# Fitting a helical minibinder to an acidic face of a PPPDE protein

A surface that mixes carboxylates with hydrophobic side chains asks two things of a binder: it must cover the nonpolar patches, and it must accommodate the charges beside them without stripping them of water and leaving them unpaired. Such a site, on a PPPDE domain-containing protein from Saccharomycetales, was the target for a 65-residue minibinder. All structures and binding effects described here came from computation rather than experiment.

Target sequence: MSDVQLYVYDLSKGLARSFGPMLGLSIEGVWHSAIVVHGKEIYFGQGIHVCDAGKTHLGAAEKVEQLGKTELPWEIIAEYLEDINERWSAEKYHLLEHNCNHFSAYLSEFLTGAGIPLYVSSVASQVAATPFGQMLSQQLAFNNGGATWVP

Starting binder sequence: SPELLYHKVMFEHEIEEIELKIAELKAEGDSEENREMIKKLRKKKKRLEKILKMLEELIEEEENQ

Co-folded model of the target and the binder:
């Protein structure tokens, strides 16, 4: 049995916590998440990415959540990631319907039978529901050529 | 283990769905679009069969302990 964890990163780098209340946002961060299992970190942005745990360009995770356990060895997980690669290709990324946190929930369901914490999975909808969040999402999409919230 | 058996059944079902889709595409007729889709489905099926073989080996090892 191997532990399955969720590494959670604040893409706003503290700005949501500092300025959110003044702008009507009740979120503590703009969350990106990644699945960690067998010492590997797995996430979706511009396709599925795999690296050694903690070695992303995002620095240290703000939070680490325990999702469950799996009996699947890395060899099977790696083959499964190749199998779902077209479902999670870069051009299919969508901030509200098909983002990094949707991927984390999808992979967690496969590995553990359970999803991810609601505060992570709901963040895109919460941001999109405010005028500030809509402006921020448009600014990030403009700067990234349409791929918003992609680490 | 129940987890390994669950995954085995899930991948067996997915392979069956792929076989049905391939048969449907063949029945529609021979087109470049259908040939490309069948090629992609066969590649996906081959990968799922590889996963299924690895799962079956793990289940067998578990039963022999």

Two binder helices lay across the site. On helix 1, His7, Met10 and Phe11 gathered around target Phe110, while Ser1 and Glu3 at the binder's N-terminus met target Glu71. On helix 2, Lys44, Arg47 and Lys50 formed salt bridges with target Glu79 and Asp83, and Met54, Leu55 and Leu58 covered target Ile76 and Pro73. Each mutant was made from, and compared with, the working design, meaning the best sequence up to that point.

## The nonpolar face of helix 2 and a distant site on helix 1

Replacing binder Leu58 with Met left predicted binding essentially unchanged. Both side chains rested against target Pro73, which suggested that this contact could be made by either a branched or a straight hydrophobic chain. Leu58 was retained.

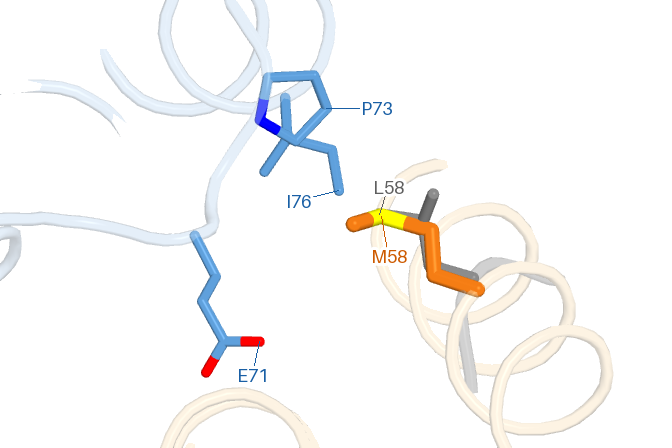
Leu58 to Met near target Glu71, Pro73 and Ile76, with the old side chain in gray, the new one in orange and target residues in blue. Only one of the repeated predictions is pictured each time, with dashes for its possible hydrogen bonds; some don't hold up in repeat predictions, and the text doesn't count them.

Met54 to Ile was strongly disfavored by the calculation. The binder's methionine had lain against target Glu75, Ile76 and Glu79, whereas the mutant could not be placed reliably on the target. Isoleucine is also hydrophobic, but it is shorter and branches next to the backbone, so it may have lacked the reach and flexibility to follow this surface. Met54 stayed.

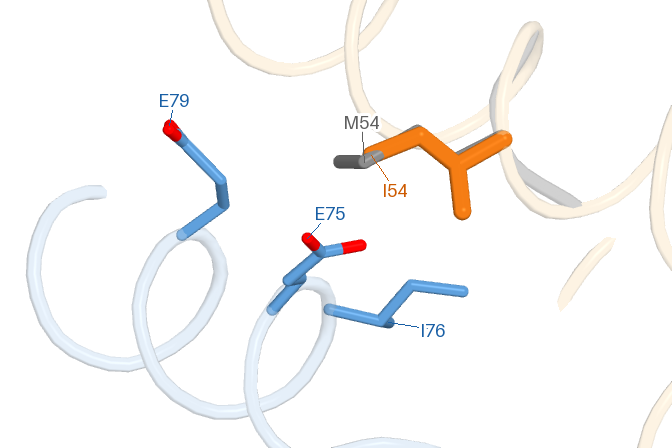
Met54 to Ile, with the mutant laid onto the earlier pose beside target Glu75, Ile76 and Glu79.

Ala23 to Lys, on binder helix 1, was predicted to diminish binding greatly. The alanine had made no lasting contact with the target, yet the mutant had no dependable bound arrangement. The contacts did not explain this result, and the replacement was dropped.

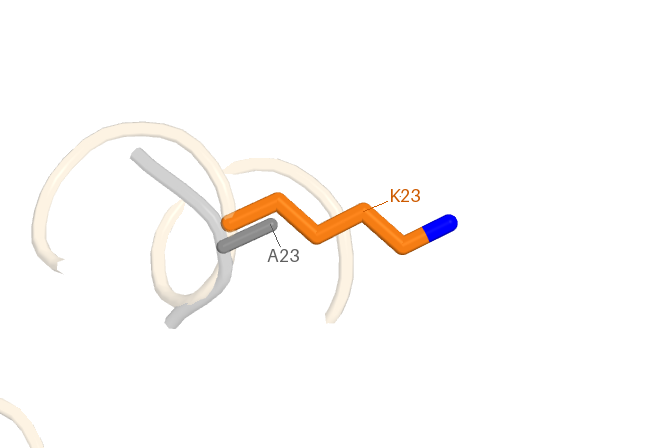
Ala23 to Lys, with no target residue close enough to be drawn.

The calculation also went heavily against Leu55 to Gln. Binder Leu55 had nestled against target Ile76, and with glutamine the model of the complex became uncertain. An amide is costly to remove from water unless it finds hydrogen-bond partners, which an isoleucine side chain cannot supply. That mismatch was a plausible cause, and the leucine remained.

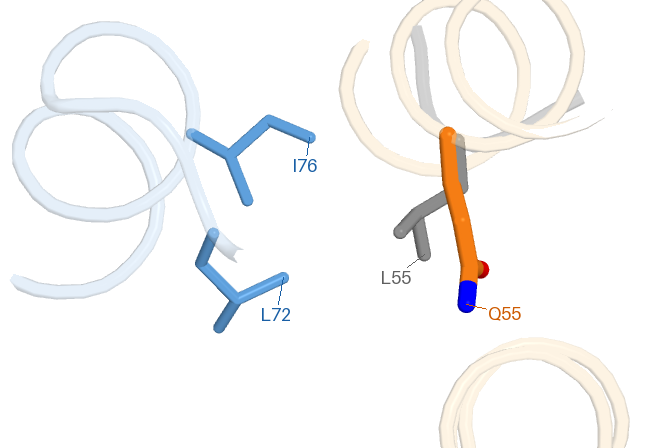
Leu55 to Gln, with the mutant superimposed on the earlier pose near target Leu72 and Ile76.

## The Glu71 loop and the acidic helix

A mutant combining Leu4 to Phe with Lys21 to Glu was predicted to boost binding. Binder Leu4 had only grazed target Glu71 and Leu72, but the larger phenyl ring settled against both. Position 21, farther along helix 1, had no persistent target contact as either lysine or glutamate. Fuller packing at position 4 was the more visible explanation, although neither replacement was tested alone. Both were carried into the working design.

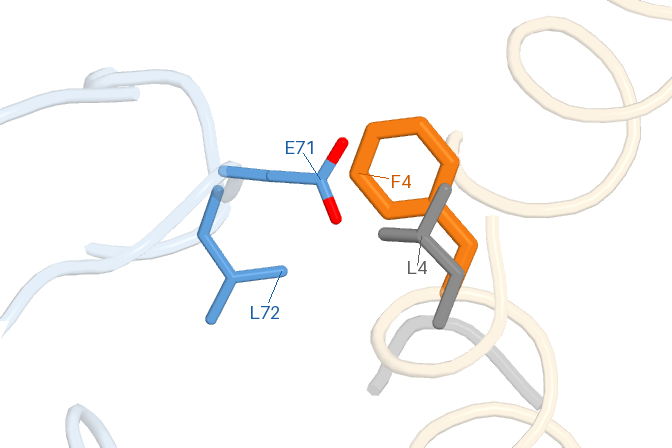
Leu4 to Phe beside target Glu71 and Leu72.

Ser1 to Lys together with Lys44 to His was sharply disfavored. Binder Ser1 had formed a hydrogen bond with target Glu71, and binder Lys44 a salt bridge with target Asp83; the mutant yielded no trustworthy complex. Histidine is shorter than lysine and mostly uncharged at neutral pH, making it an unlikely substitute in an ion pair. The lost serine might have mattered as well, and neither replacement was kept.

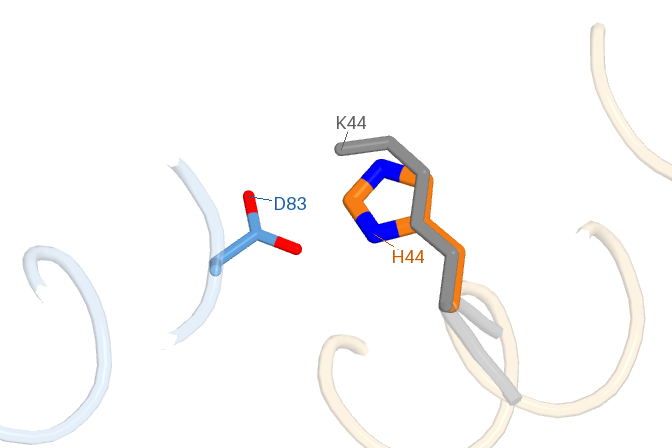
Lys44 to His, with the mutant laid onto the earlier pose next to target Asp83.

For Met54 to Tyr, the prediction was a large loss of binding. In this working design the methionine touched target Ile76 and Glu79. Tyrosine instead lay against Leu72, Pro73 and Ile76 and hydrogen-bonded to the backbone of Glu71, and the binder shifted. Binder Glu3, Arg47 and Ile51 picked up contacts with target Gly113, Glu79 and Ile76, respectively, but Ser1 lost its bond to target Glu71 and Glu3 left target Thr70. The ring seemed to fit only by unsettling the rest of the interface, and Met54 was kept.

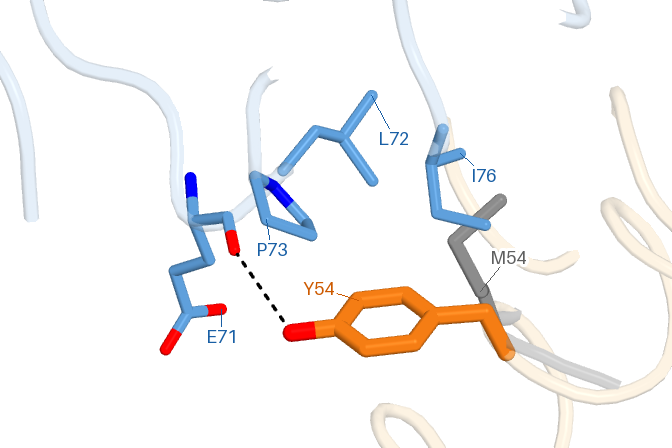
Met54 to Tyr near target Glu71, Leu72, Pro73 and Ile76, with the old binder laid onto the new pose.

Changing binder Lys50 to Asp was predicted to diminish binding. The lysine had lain along target Glu79 and formed a salt bridge with it. Aspartate made no stable target contact, and the binder adopted a different pose. A short, negative side chain would be expected to lose the ion pair and be repelled by this acidic helix, so the outcome made chemical sense. Lys50 remained.

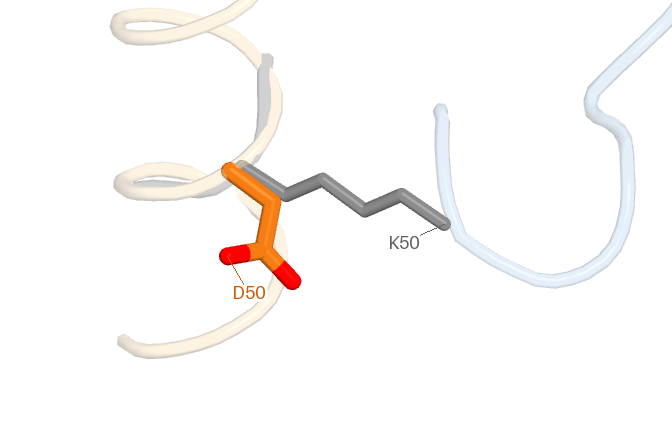
Lys50 to Asp, with the old binder laid onto the new pose and no target residue near enough to be drawn.

## Around Phe110 and Ile76

Glu3 to Arg was favored by the calculation. The binder's glutamate had touched and hydrogen-bonded to target Thr70 and Glu71, the latter through its backbone, but had also held a negative charge near the Glu71 carboxylate. Arginine gave up those contacts and donated a hydrogen bond to the backbone of target Phe110, while binder Met54 regained contact with target Glu75. No salt bridge appeared at position 3, so the benefit probably came from relieved repulsion and the new backbone bond. Arg3 joined the working design.

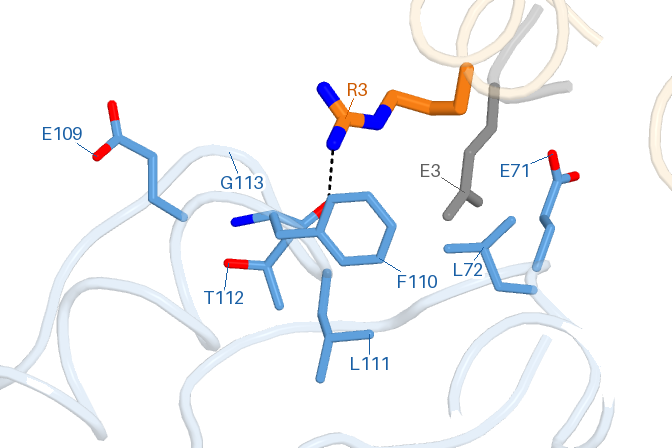
Glu3 to Arg among target Glu71, Leu72 and the stretch from Glu109 to Gly113.

Pairing Phe11 to Tyr with Leu58 to Lys was predicted to diminish binding severely. Binder Phe11 had sat against target Tyr80 and Phe110, and binder Leu58 against target Pro73; no convincing placement was found for the mutant. Each replacement brought a polar group to a largely nonpolar contact, a hydroxyl in one case and a charge in the other. Either could have been responsible, and both were discarded.

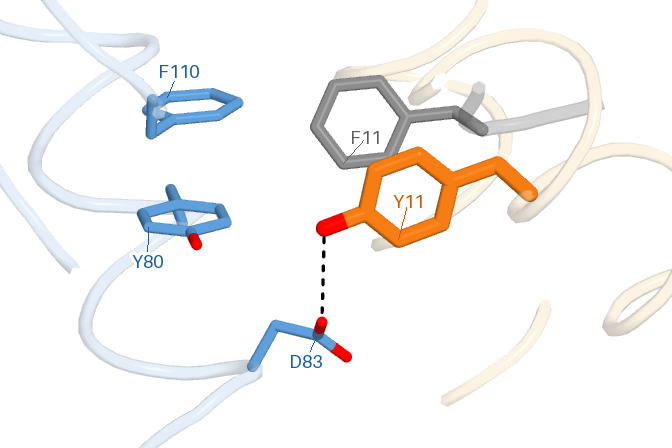
Phe11 to Tyr near target Tyr80, Asp83 and Phe110.

The mutant carrying His7 to Ala and Met54 to Tyr was strongly disfavored. Binder His7 had touched target Leu72 and Phe110 and hydrogen-bonded to the Phe110 backbone, a dual role that a methyl group could not fill. Met54 had spanned target Glu75, Ile76 and Glu79. With contacts on both helices altered, the binder's position became uncertain, and the working design stood.

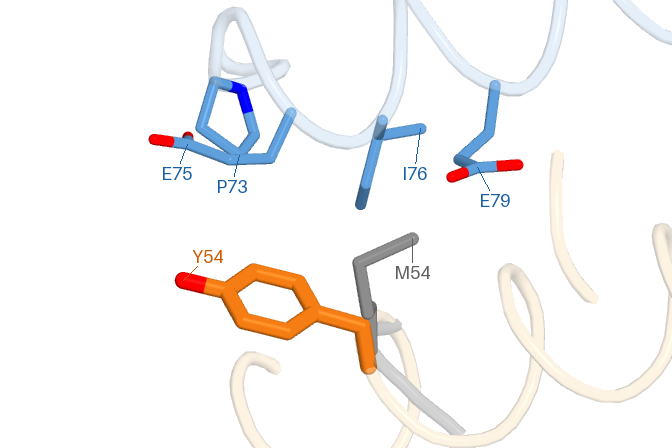
Met54 to Tyr in the mutant also carrying Ala7, laid onto the earlier pose near target Pro73, Glu75, Ile76 and Glu79.

Met54 to Tyr on its own, now in the presence of Arg3, was predicted to diminish binding, though less drastically than it had alongside Glu3. The ring again turned toward target Leu72, Pro73 and Ile76, abandoning Glu75 and Glu79. Binder Arg3 gained a salt bridge with target Glu71, a hydrogen bond to the Leu111 backbone and contact with Thr112. However, binder Ser1 lost its bond to Glu71, and both Phe4 and His7 lost touch with target Leu72. The new polar contacts apparently did not repay these losses, and methionine was retained.

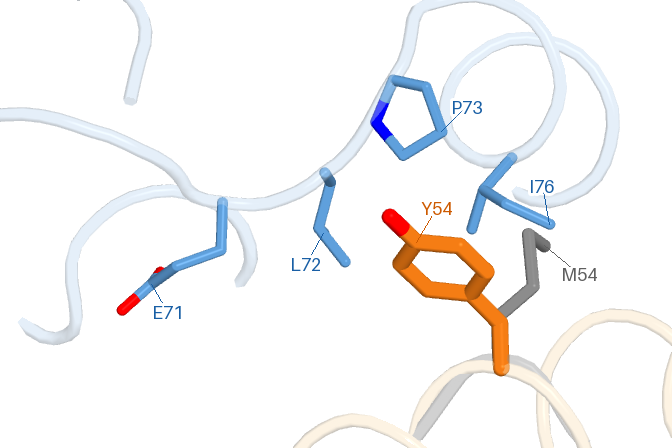
Met54 to Tyr beside target Glu71, Leu72, Pro73 and Ile76, with the old binder superimposed on the new pose.

A steep fall in binding was predicted for Tyr6 to Lys combined with His7 to Ala. Binder Tyr6 had no regular target contact, whereas His7 engaged target Leu72 and Phe110. The mutant lacked a well-defined bound position. Loss of the imidazole was the likelier cause, but Ala7 was never examined alone and an indirect effect of Lys6 could not be excluded. Neither was adopted.

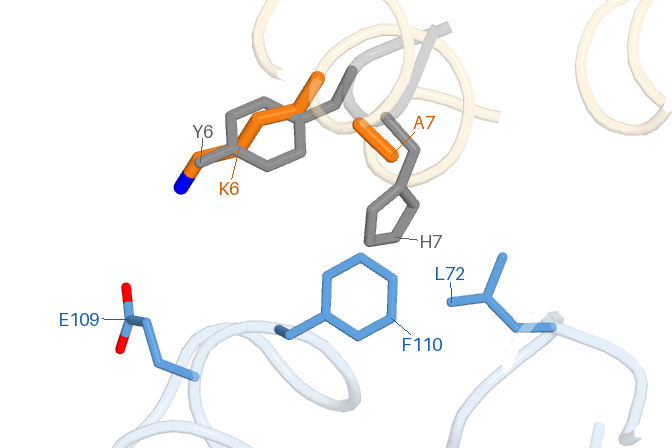
His7 to Ala and Tyr6 to Lys near target Leu72, Glu109 and Phe110.

Phe11 to Val with Met54 to Tyr was heavily disfavored too. The calculation could not seat this binder with any certainty, although it had placed the mutant with Tyr54 alone. That difference suggested an added cost from valine, which is probably too small to bridge target Tyr80 and Phe110 as the phenyl ring had. The working design was unchanged.

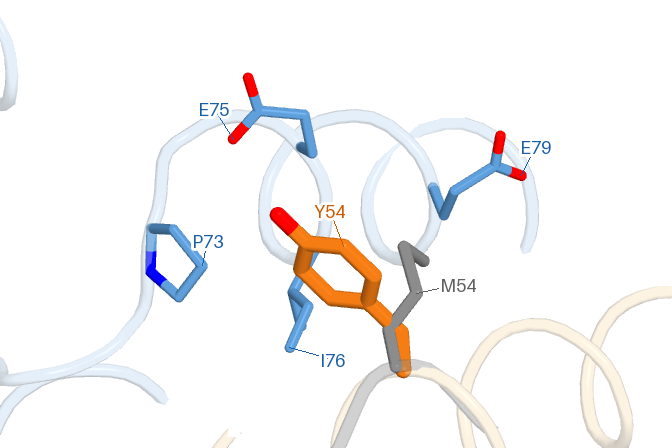
Met54 to Tyr in the mutant also carrying Val11, laid onto the earlier pose near target Pro73, Glu75, Ile76 and Glu79.

## Contacts with Glu71, Leu72 and Ile76

Introducing Ser1 to Asn and Phe4 to Tyr was predicted to diminish binding substantially. Binder Asn1 preserved the hydrogen bond to target Glu71. Tyr4 still touched Glu71 and added a hydrogen bond to it, but no longer covered target Leu72. Trading nonpolar contact for a bond that must compete with water may have been costly, although the two replacements were not separated. Ser1 and Phe4 stayed.

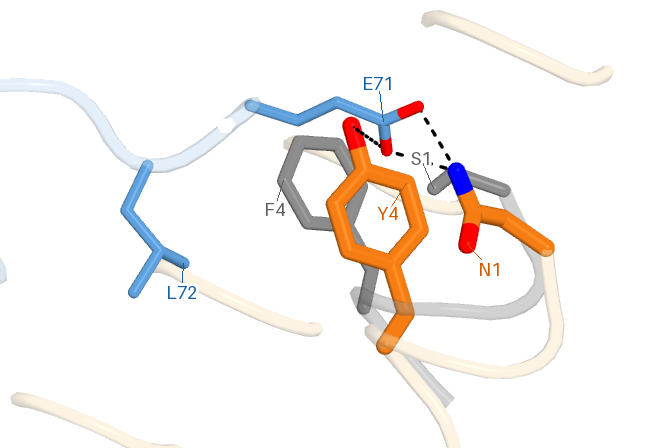
Phe4 to Tyr and Ser1 to Asn beside target Glu71 and Leu72.

Leu55 to Tyr was strongly disfavored by the calculation. Where the binder's leucine had met target Ile76, tyrosine merely brushed Glu71, and the binder moved. Binder Ile51 reached target Ile76 and Arg3 paired with Glu71, but the bonds from Ser1 to Glu71 and from Arg3 to the Phe110 backbone disappeared, as did the contact of Phe4 with Leu72. Together with the glutamine result, this suggested that position 55 suited a compact, nonpolar side chain. Leu55 was kept.

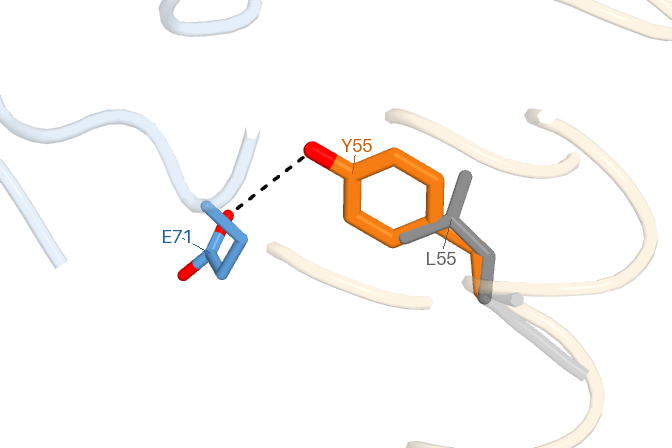
Leu55 to Tyr near target Glu71, with the old binder laid onto the new pose.

## What this surface favored

The best design overall carried Glu3 to Arg, Leu4 to Phe and Lys21 to Glu. It was predicted to bind far better than the starting design, with a confidently modelled interface.

Final binder sequence: SPRFLYHKVMFEHEIEEIELEIAELKAEGDSEENREMIKKLRKKKKRLEKILKMLEELIEEEENQ

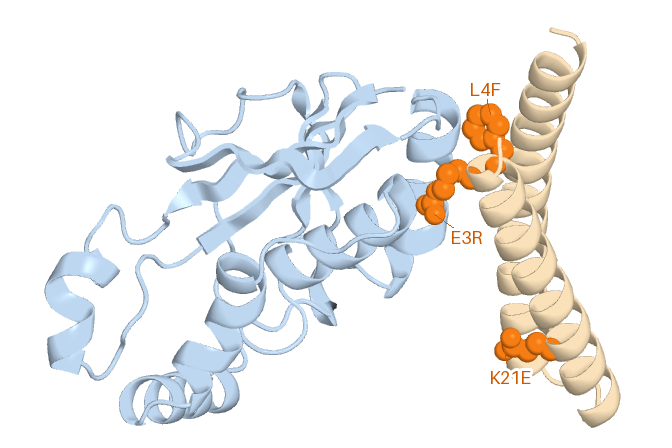
The whole final complex, with the target in pale blue, the binder in pale orange and the side chains that differ from the start as orange spheres.

On binder helix 1, the predictions favored a long hydrogen-bond donor, Arg3, reaching the backbone of target Phe110. They also supported Phe4 over target Leu72, His7 between Leu72 and Phe110, and Phe11 against Tyr80 and Phe110, though the evidence for these rings came from paired replacements. On helix 2, they favored flexible Met54 and aliphatic Leu55 at target Ile76, either leucine or methionine at position 58 against Pro73, and positive Lys50 opposite Glu79. Binder Ser1, Lys44 and Arg47 supplied further polar contacts to the target's carboxylates, but their individual contributions were not isolated.

The calculations argued against acidic side chains at binder positions 3 and 50, isoleucine or tyrosine at 54, glutamine or tyrosine at 55, and lysine at the distant position 23. Binder Glu14 and Glu62 still lay near like charges, target Asp83 and Glu71, and remained untested. Above all, the predictions favored keeping target Leu72, Ile76 and Phe110 covered by well-fitted side chains: new hydrogen bonds and salt bridges did not rescue mutants that disturbed that fit.